User: What surface does this binder cover?

Expert: A largely hydrophobic patch of strands and loops on a DUF695 domain-containing protein from Cytophagales. The structures and binding outcomes here are all computed, not measured.

User: The target is: MACKQLNVNDLKCLFFISVKDADYSYAFFSIGKNGVILKVVAFEHIEEKRYNLGFGDYDFSTQTVNDKIVSDNGDSEKVLATVLGILNEFLLKYPDYEVFIVGSSESRTRLYQIAINVYYEEFMAHYQIFGERNGVIESFEKNKKYESFLIRKLF

The starting three-helix minibinder is: SAVKELIDYIHNIKEELKKSNLTVEEKRAVMKRRLAEAFKYLGVKVSEEDLDAIAKSFVDKVERELQ

Structure prediction before any mutation:
């Protein structure tokens, strides 16, 4: 609890449904030119205290989550900010956890890297960030291209 | 999970509205009220503008499914 925290209100986030219990799921609505899209973020256990960030669109007709489409309601900046706000809330609740992020596609991975770059100063003030490139995990550098990310709170 | 509960709740409302004799405007009012109840239960604050948009979107989908 005594850690420096990212203020999600400064990110101009969409509202999101935070979870009070240990189900590790979050949702928010993207409202725009393509209508209303229900977006779901789920933190899925990998090992020890490491969780995967899953993110996708819920399709009410198929009753499934699609994590391979990059939908565009013209609000991609707010959507990415909201996912980062959800990550911040999760790590506030579980400060000793670490979160692994990889896109289900190259396009998705590039969007995550763009979001981290845009909010770099806020992230580096509150988190340790690592990127994986060429099979090697290293401290995140803003001008390098990574294949995946690992994020945890600073002590 | 709260997310699963919300999704199931929305599915149930959509099915109720498909079976109803309500007008589109009445369906929107019902959907809006039911969504507001769900968000309150979940502790989620949402603007009237957003609530209207969300309710409209779900009712529009119900109407397309009835065609």
């Amino acid at each position: 609890m005594a850690c420096k925290q990212l203020n999600v209100n400064d990110l101009k986030c969409l509202f999101f449904i935070s979870v009070k219990d240990a189900d590790y799921s979050y949702a928010f609505f993207s409202i725009g030119k393509n209508g209303v899209i229900l977006k779901v973020v789920a933190f899925e256990h990998i090992e020890e205290k490491r969780y995967n960030l899953g993110f996708g669109d819920y399709d009410f007709s198929t009753q499934t989550v699609n994590d391979k489409i990059v939908s565009d309601n013209g609000d991609s900046e707010k959507v990415l900010a909201t996912v980062l706000g959800i990550l911040n809330e999760f790590l506030l609740k579980y400060p000793d956890y670490e979160v692994f992020i990889v896109g289900s596609s190259e396009s998705r991975t590039r969007l995550y890297q763009i979001a981290i770059n845009v909010y770099y100063e806020e992230f580096m003030a509150h988190y340790q960030i690592f990127g994986e490139r060429n099979g090697v995990i290293e401290s995140f550098e803003k001008n390098k291209k990574y294949e995946s990310f690992l994020i945890r709170k600073l002590f | 999970s709260a997310v699963k509960e919300l999704i199931d709740y929305i599915h149930n409302i959509k099915e109720e509205l498909k079976k109803s004799n309500l007008t589109v405007e009445e369906k929107r009012a019902v959907m809006k009220r039911r969504l507001a109840e769900a968000f309150k239960y979940l502790g989620v604050k949402v603007s009237e503008e957003d609530l209207d948009a969300i309710a409209k979107s779900f009712v529009d989908k119900v109407e397309r499914e009835l065609q």

What is the impact of the binder mutations Lys14Ile and Asp60Glu?

Expert: Predicted binding strengthens, making this the working design. Either residue at 14 only grazes target Phe60, and neither acid at binder position 60 holds a steady contact, so contacts don't explain the gain.

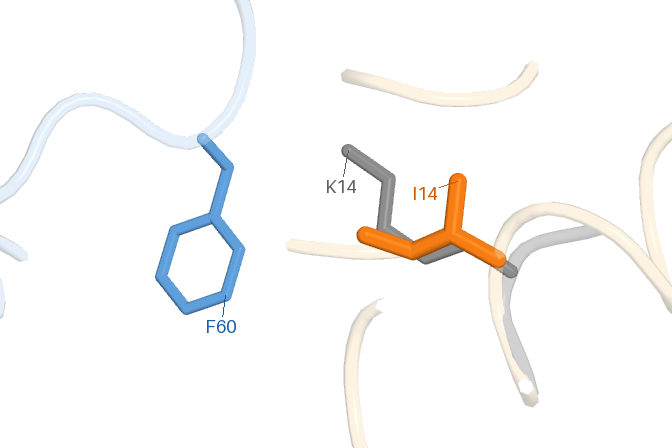
Lys14Ile beside target Phe60, with the old side chain gray, the new one orange and target residues blue. Dashes in these pictures mark polar contacts in a single prediction; a bond that most other predictions lack is treated as absent in the text.

User: Is the His11Tyr, Val46Gln variant stronger or weaker?

Expert: Weaker, as modelled. Tyr11 keeps histidine's contacts with target Tyr58, Phe60 and Gln63, adding packing on Tyr58 and a hydrogen bond to Phe60's backbone. But polar Gln46 only brushes target Phe15, where valine packed, which may outweigh that.

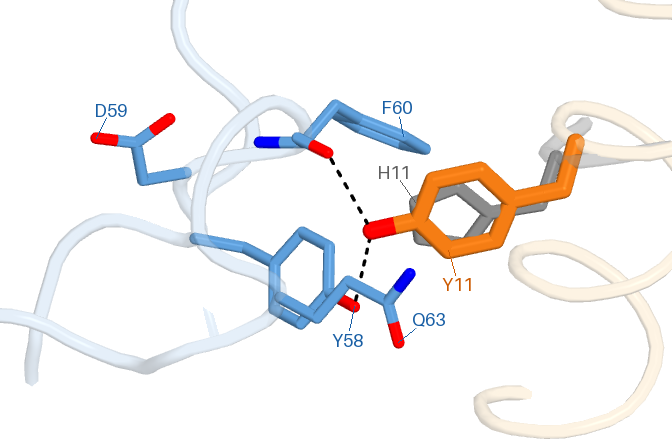
His11Tyr with target Tyr58, Phe60 and Gln63.

User: Is binding lower or higher after Ile10Met and Lys61Leu?

Expert: Essentially the same, by prediction. Met10 covers target Phe60 as isoleucine did. Leu61 packs against target Phe60 and Ser61, whereas lysine grazed Val36, but the added contact brings no net benefit. Neither mutation is kept.

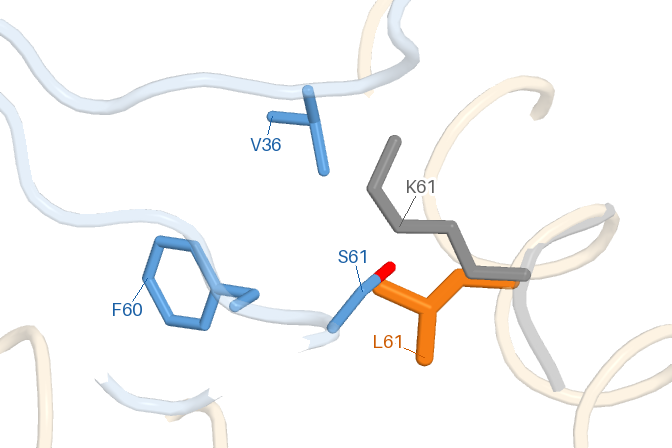
Lys61Leu with target Val36, Phe60 and Ser61, the old binder laid onto the new pose.

User: Do Asn12Lys and Phe58Leu improve the binder?

Expert: It appears not; predicted binding worsens. Position 12 has no steady contact either way. Binder Phe58 spans target Phe29 and Phe60, while the smaller leucine reaches only Phe60, the likelier cause.

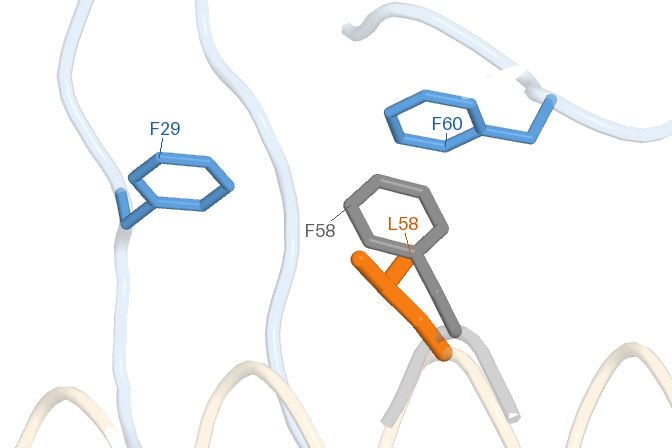
Phe58Leu with target Phe29 and Phe60.

User: What do Leu6Phe and Ile14Lys do to binding strength?

Expert: It is predicted to be unaffected, so the working design stays. Phe6 keeps leucine's contact with target Ile17 and adds Phe29, while position 14 still just skims target Phe60. A gain and a loss could be cancelling.

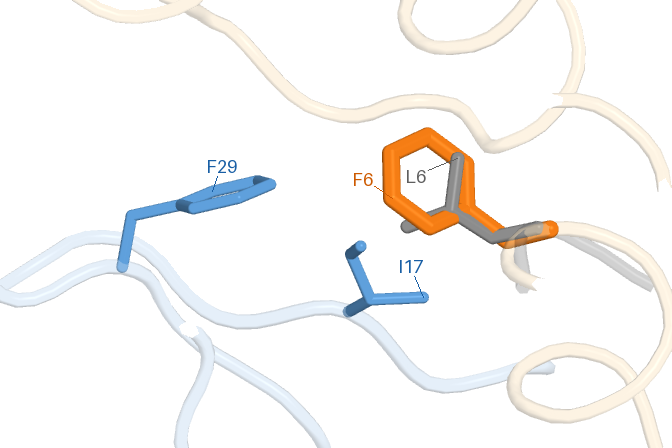
Leu6Phe with target Ile17 and Phe29.

User: Does Leu6Phe with His11Pro make a stronger or weaker binder?

Expert: A stronger one in the model, and both join the working design. Phe6 again bridges target Ile17 and Phe29. Pro11 gives up histidine's hydrogen bond to target Tyr58 but packs against Tyr58, Phe60 and Gln63. Binder Val3 also shifts from target Ala27 toward Val19 and Asp23. Proline usually strains a helix, but its compact ring may suit these aromatics; neither mutation is tested alone.

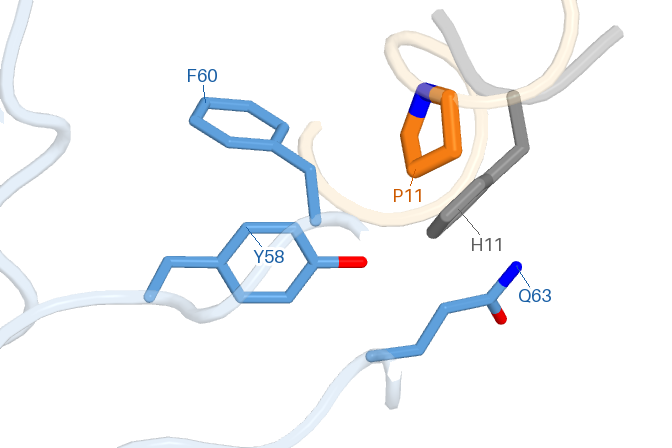
His11Pro with target Tyr58, Phe60 and Gln63.

User: Is binding higher or lower with Ile10Leu and Pro11Asn?

Expert: Lower, as computed. Leu10 keeps target Phe60 but loses Phe29. Asn11 hydrogen-bonds to target Tyr58 in place of proline's packing, and binder Asp8 loses its own bond to that tyrosine. Nonpolar coverage seems more valuable here.

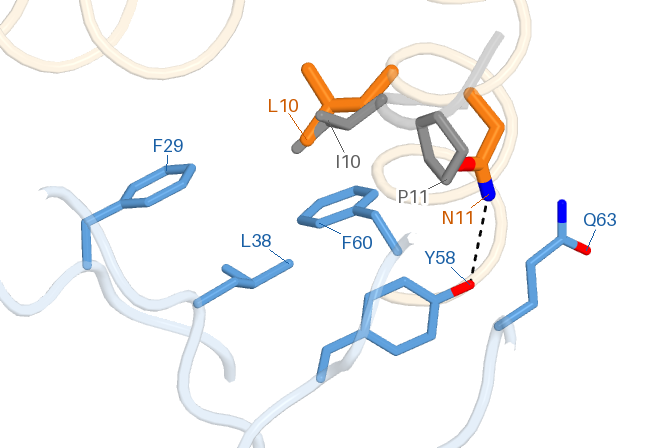
Pro11Asn and Ile10Leu with target Phe29, Tyr58, Phe60 and Gln63.

User: Is the binder improved by Ile54Met and Arg64Gln?

Expert: No, predicted binding worsens sharply, with no reliable bound structure. Ile54 rests on target Phe29, while Arg64 hardly reaches target Gly35. Flexible methionine may not reproduce the branched isoleucine's fit.

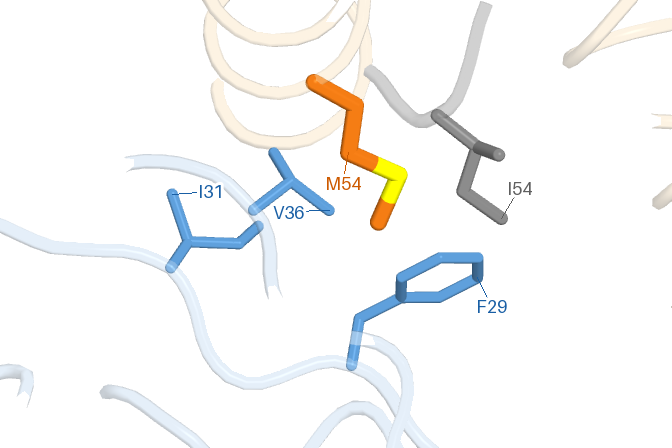
Ile54Met with target Phe29, Ile31 and Val36.

User: How do Lys4Gln and Pro11Val affect binding?

Expert: Modelled strength decreases. Gln4 loses lysine's faint touch on target Gln63. Val11 retains target Phe60 but not Tyr58 or Gln63, and binder Val3 slips off target Val19 and Asp23. Hydrophobicity alone seems insufficient at 11.

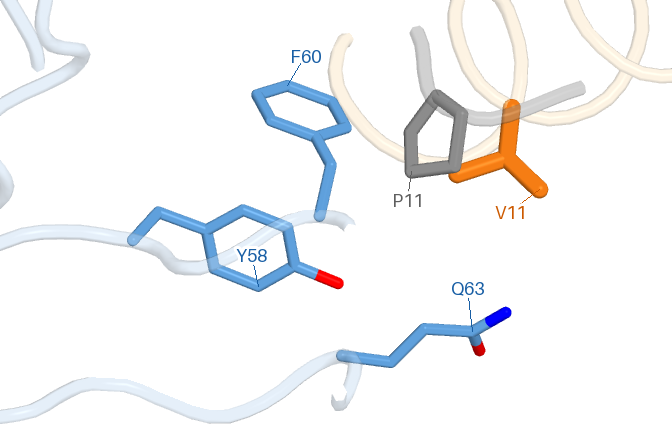
Pro11Val with target Tyr58, Phe60 and Gln63.

User: Is the Ser1Arg, Ile7Lys variant stronger or weaker?

Expert: Much weaker, by prediction, and its placement is uncertain. In the working design, Ser1 hydrogen-bonds to target Asp23 and Ile7 nestles against target Leu38 and Tyr58. Burying lysine's charge there is probably costly.

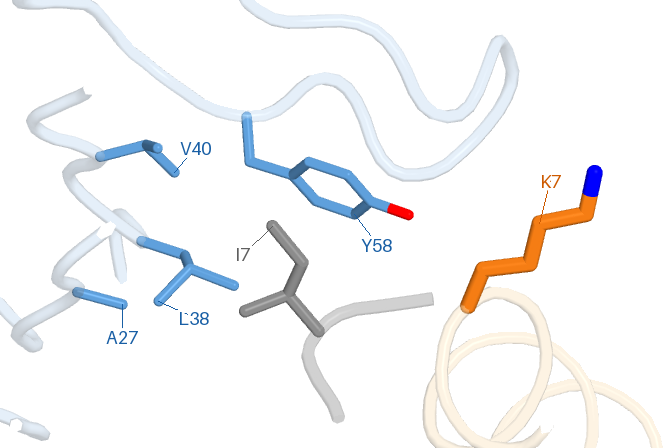
Ile7Lys near target Leu38 and Tyr58, the variant laid onto the earlier design's pose.

User: Is binding lower or higher after Ile7Asp and Lys45Leu?

Expert: Far lower in the model, which finds no trustworthy arrangement. Loop residue Lys45 only skims target Phe15, so suspicion falls on aspartate, which is short and charged where Ile7 offers nonpolar bulk.

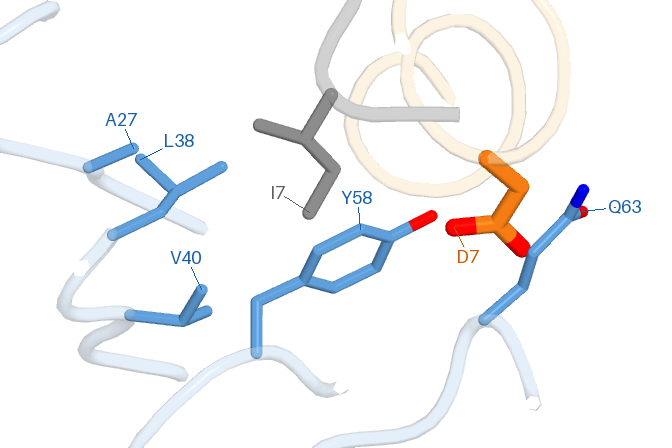
Ile7Asp near target Leu38 and Tyr58, the variant laid onto the earlier design's pose.

User: Do Ile10Pro and Phe39His improve the binder?

Expert: It appears not; predicted binding falls steeply, without a dependable pose. Ile10 covers target Phe29 and Phe60, and Phe39 covers target Phe15 and Ile17. A second consecutive proline could disrupt the first helix, and histidine brings polarity to a greasy patch.

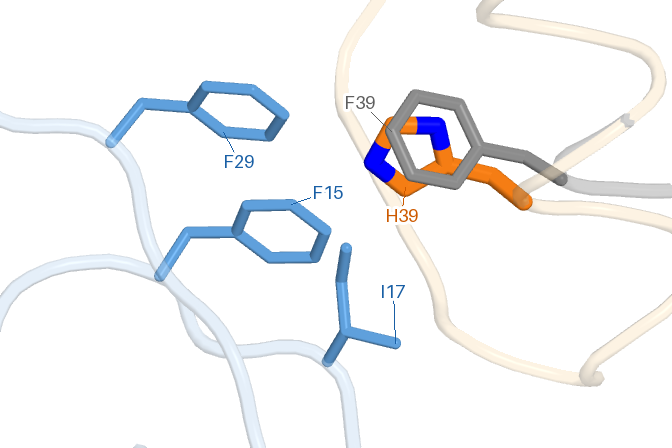
Phe39His near target Phe15, Ile17 and Phe29, the variant laid onto the earlier design's pose.

User: What is the impact of Phe39Ile and Ala53Val?

Expert: A large predicted decrease, with no convincing complex. Isoleucine stays hydrophobic but may lack the ring's reach to target Phe15 and Ile17. Ala53 just brushes target Ile31, and valine could crowd that spot or weaken the helix.

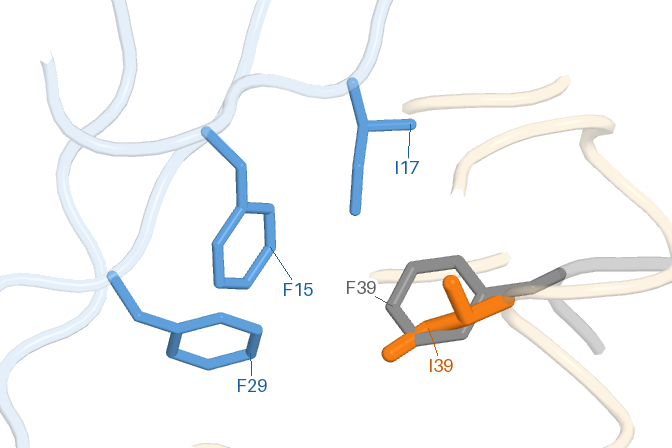
Phe39Ile with target Phe15, Ile17 and Phe29.

User: Do Asp50Val and Phe58Tyr give a stronger or weaker binder?

Expert: A far weaker one, as computed, and it cannot be placed reliably. Asp50 only grazes target Phe15. Binder Phe58 sits among target Phe29, Val36 and Phe60, where tyrosine's hydroxyl may find neither room nor a partner.

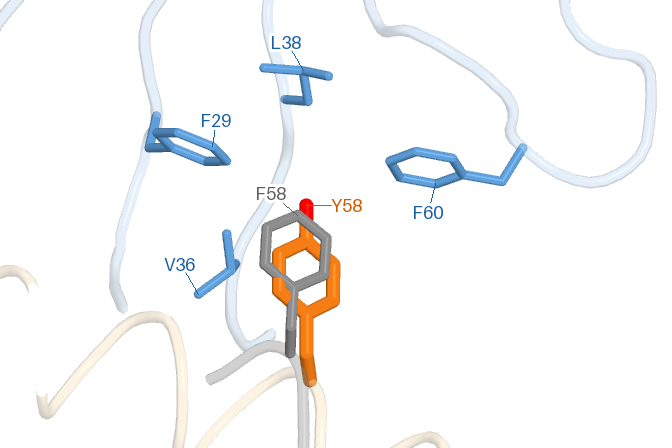
Phe58Tyr with target Phe29, Val36, Leu38 and Phe60.

User: Is binding higher or lower with Ile7Leu and Phe58Leu?

Expert: Much lower, by prediction, with the pose unresolved. Leucine changes the branching that meets target Leu38 and Tyr58, and at binder position 58 it again removes the ring facing target Phe29. Shape apparently matters even when hydrophobicity is preserved.

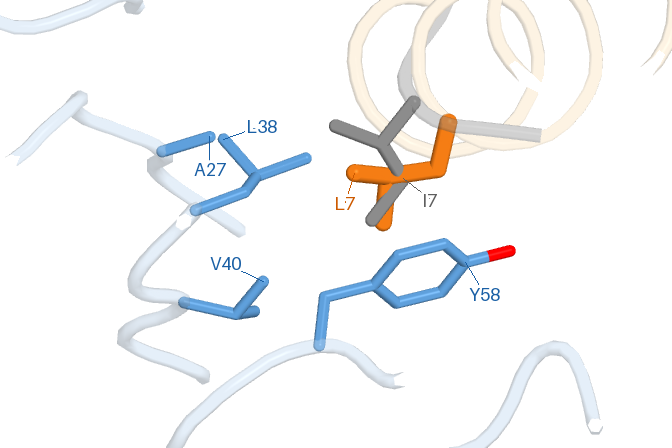
Ile7Leu with target Ala27, Leu38, Val40 and Tyr58.

User: Is the binder improved by Ser1Glu and Val3Ala?

Expert: No, modelled binding worsens greatly, and no pose is credible. Glutamate may repel target Asp23, serine's hydrogen-bond partner. Alanine is probably too small to fill valine's place against target Val19, Asp23, Ser25 and Tyr26.

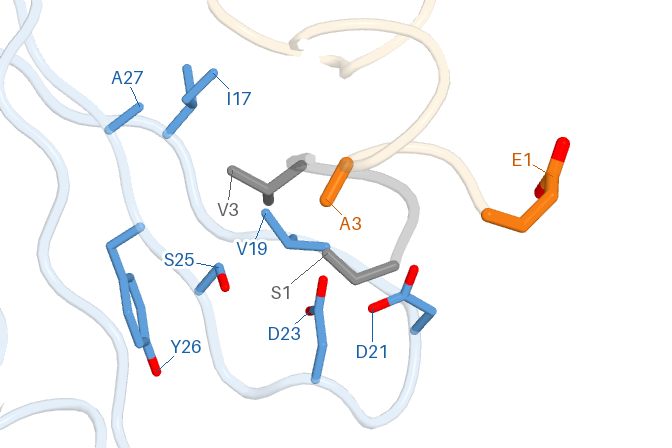
Val3Ala and Ser1Glu with target Val19, Asp23, Ser25 and Tyr26.

User: What do Ala53Asp and Lys61Tyr do to binding strength?

Expert: It drops sharply in the prediction. Position 53 still brushes target Ile31 and position 61 still packs on target Phe60, but binder Pro11 loses Phe60. Tyrosine may displace it, or aspartate may sit poorly beside Ile31, though these contacts hardly explain so large a loss.

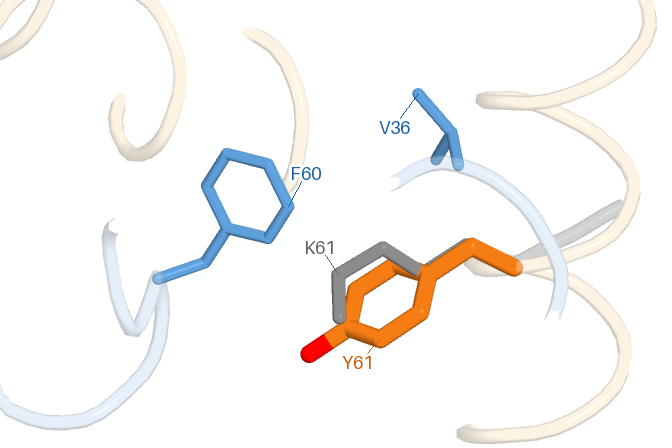
Lys61Tyr with target Val36 and Phe60.

User: Is the Asp8Asn, Asp50Asn variant stronger or weaker?

Expert: Far weaker, as modelled. Asn8 preserves the hydrogen bond to target Tyr58, and Asn50 the slight touch on target Phe15. The contacts offer no explanation, though losing two negative charges may matter.

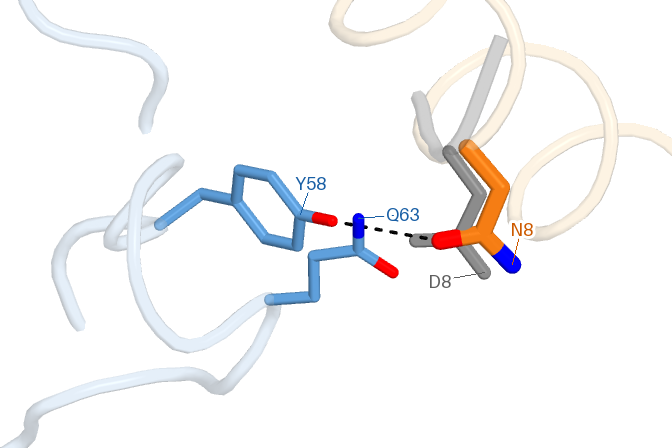
Asp8Asn with target Tyr58 and Gln63.

User: Is binding lower or higher after Lys4Leu and Ser57Leu?

Expert: Much lower, by prediction, with no dependable bound structure. Lys4 scarcely meets target Gln63, but little Ser57 lies against target Ile31 and Val36, where leucine may be too bulky.

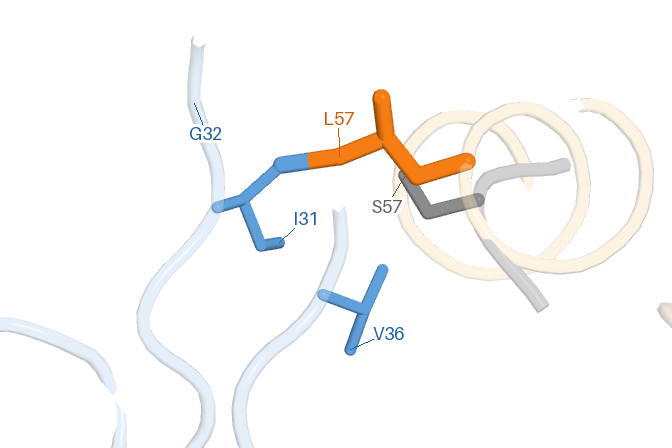
Ser57Leu with target Ile31, Gly32 and Val36.

User: Which design is best overall?

Expert: The one carrying Leu6Phe, His11Pro, Lys14Ile and Asp60Glu. It has a confidently modelled interface and is predicted to bind far better than the start.

Its sequence is: SAVKEFIDYIPNIIEELKKSNLTVEEKRAVMKRRLAEAFKYLGVKVSEEDLDAIAKSFVEKVERELQ

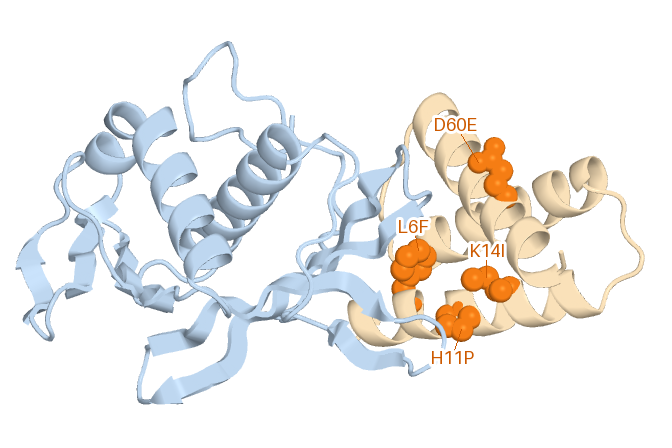
The final complex, with the target pale blue, the binder pale orange and side chains changed from the start as orange spheres.

User: What does this target want from a binder?

Expert: The predictions favor closely fitted nonpolar side chains, although paired mutations leave individual roles inferred. On the binder's first helix, they favor Val3 by target Val19 and Tyr26, Phe6 across Ile17 and Phe29, and Ile7 against Leu38 and Tyr58, with Ile10, compact Pro11 and Ile14 around target Phe60. Opposite these, binder Phe39 covers target Phe15 and Ile17, helped at Phe15 by Val46, while binder Ile54 and Phe58 meet target Phe29.

At the edges, they favor binder Ser1 bonding to target Asp23, retained aspartates at binder positions 8 and 50, and small residues at 53 and 57. They disfavor charge at 7, proline at 10, replacing either ring at 39 or 58, and shrinking Val3. Even conservative swaps tend to fare poorly, and extra contacts alone do not ensure stronger predicted binding.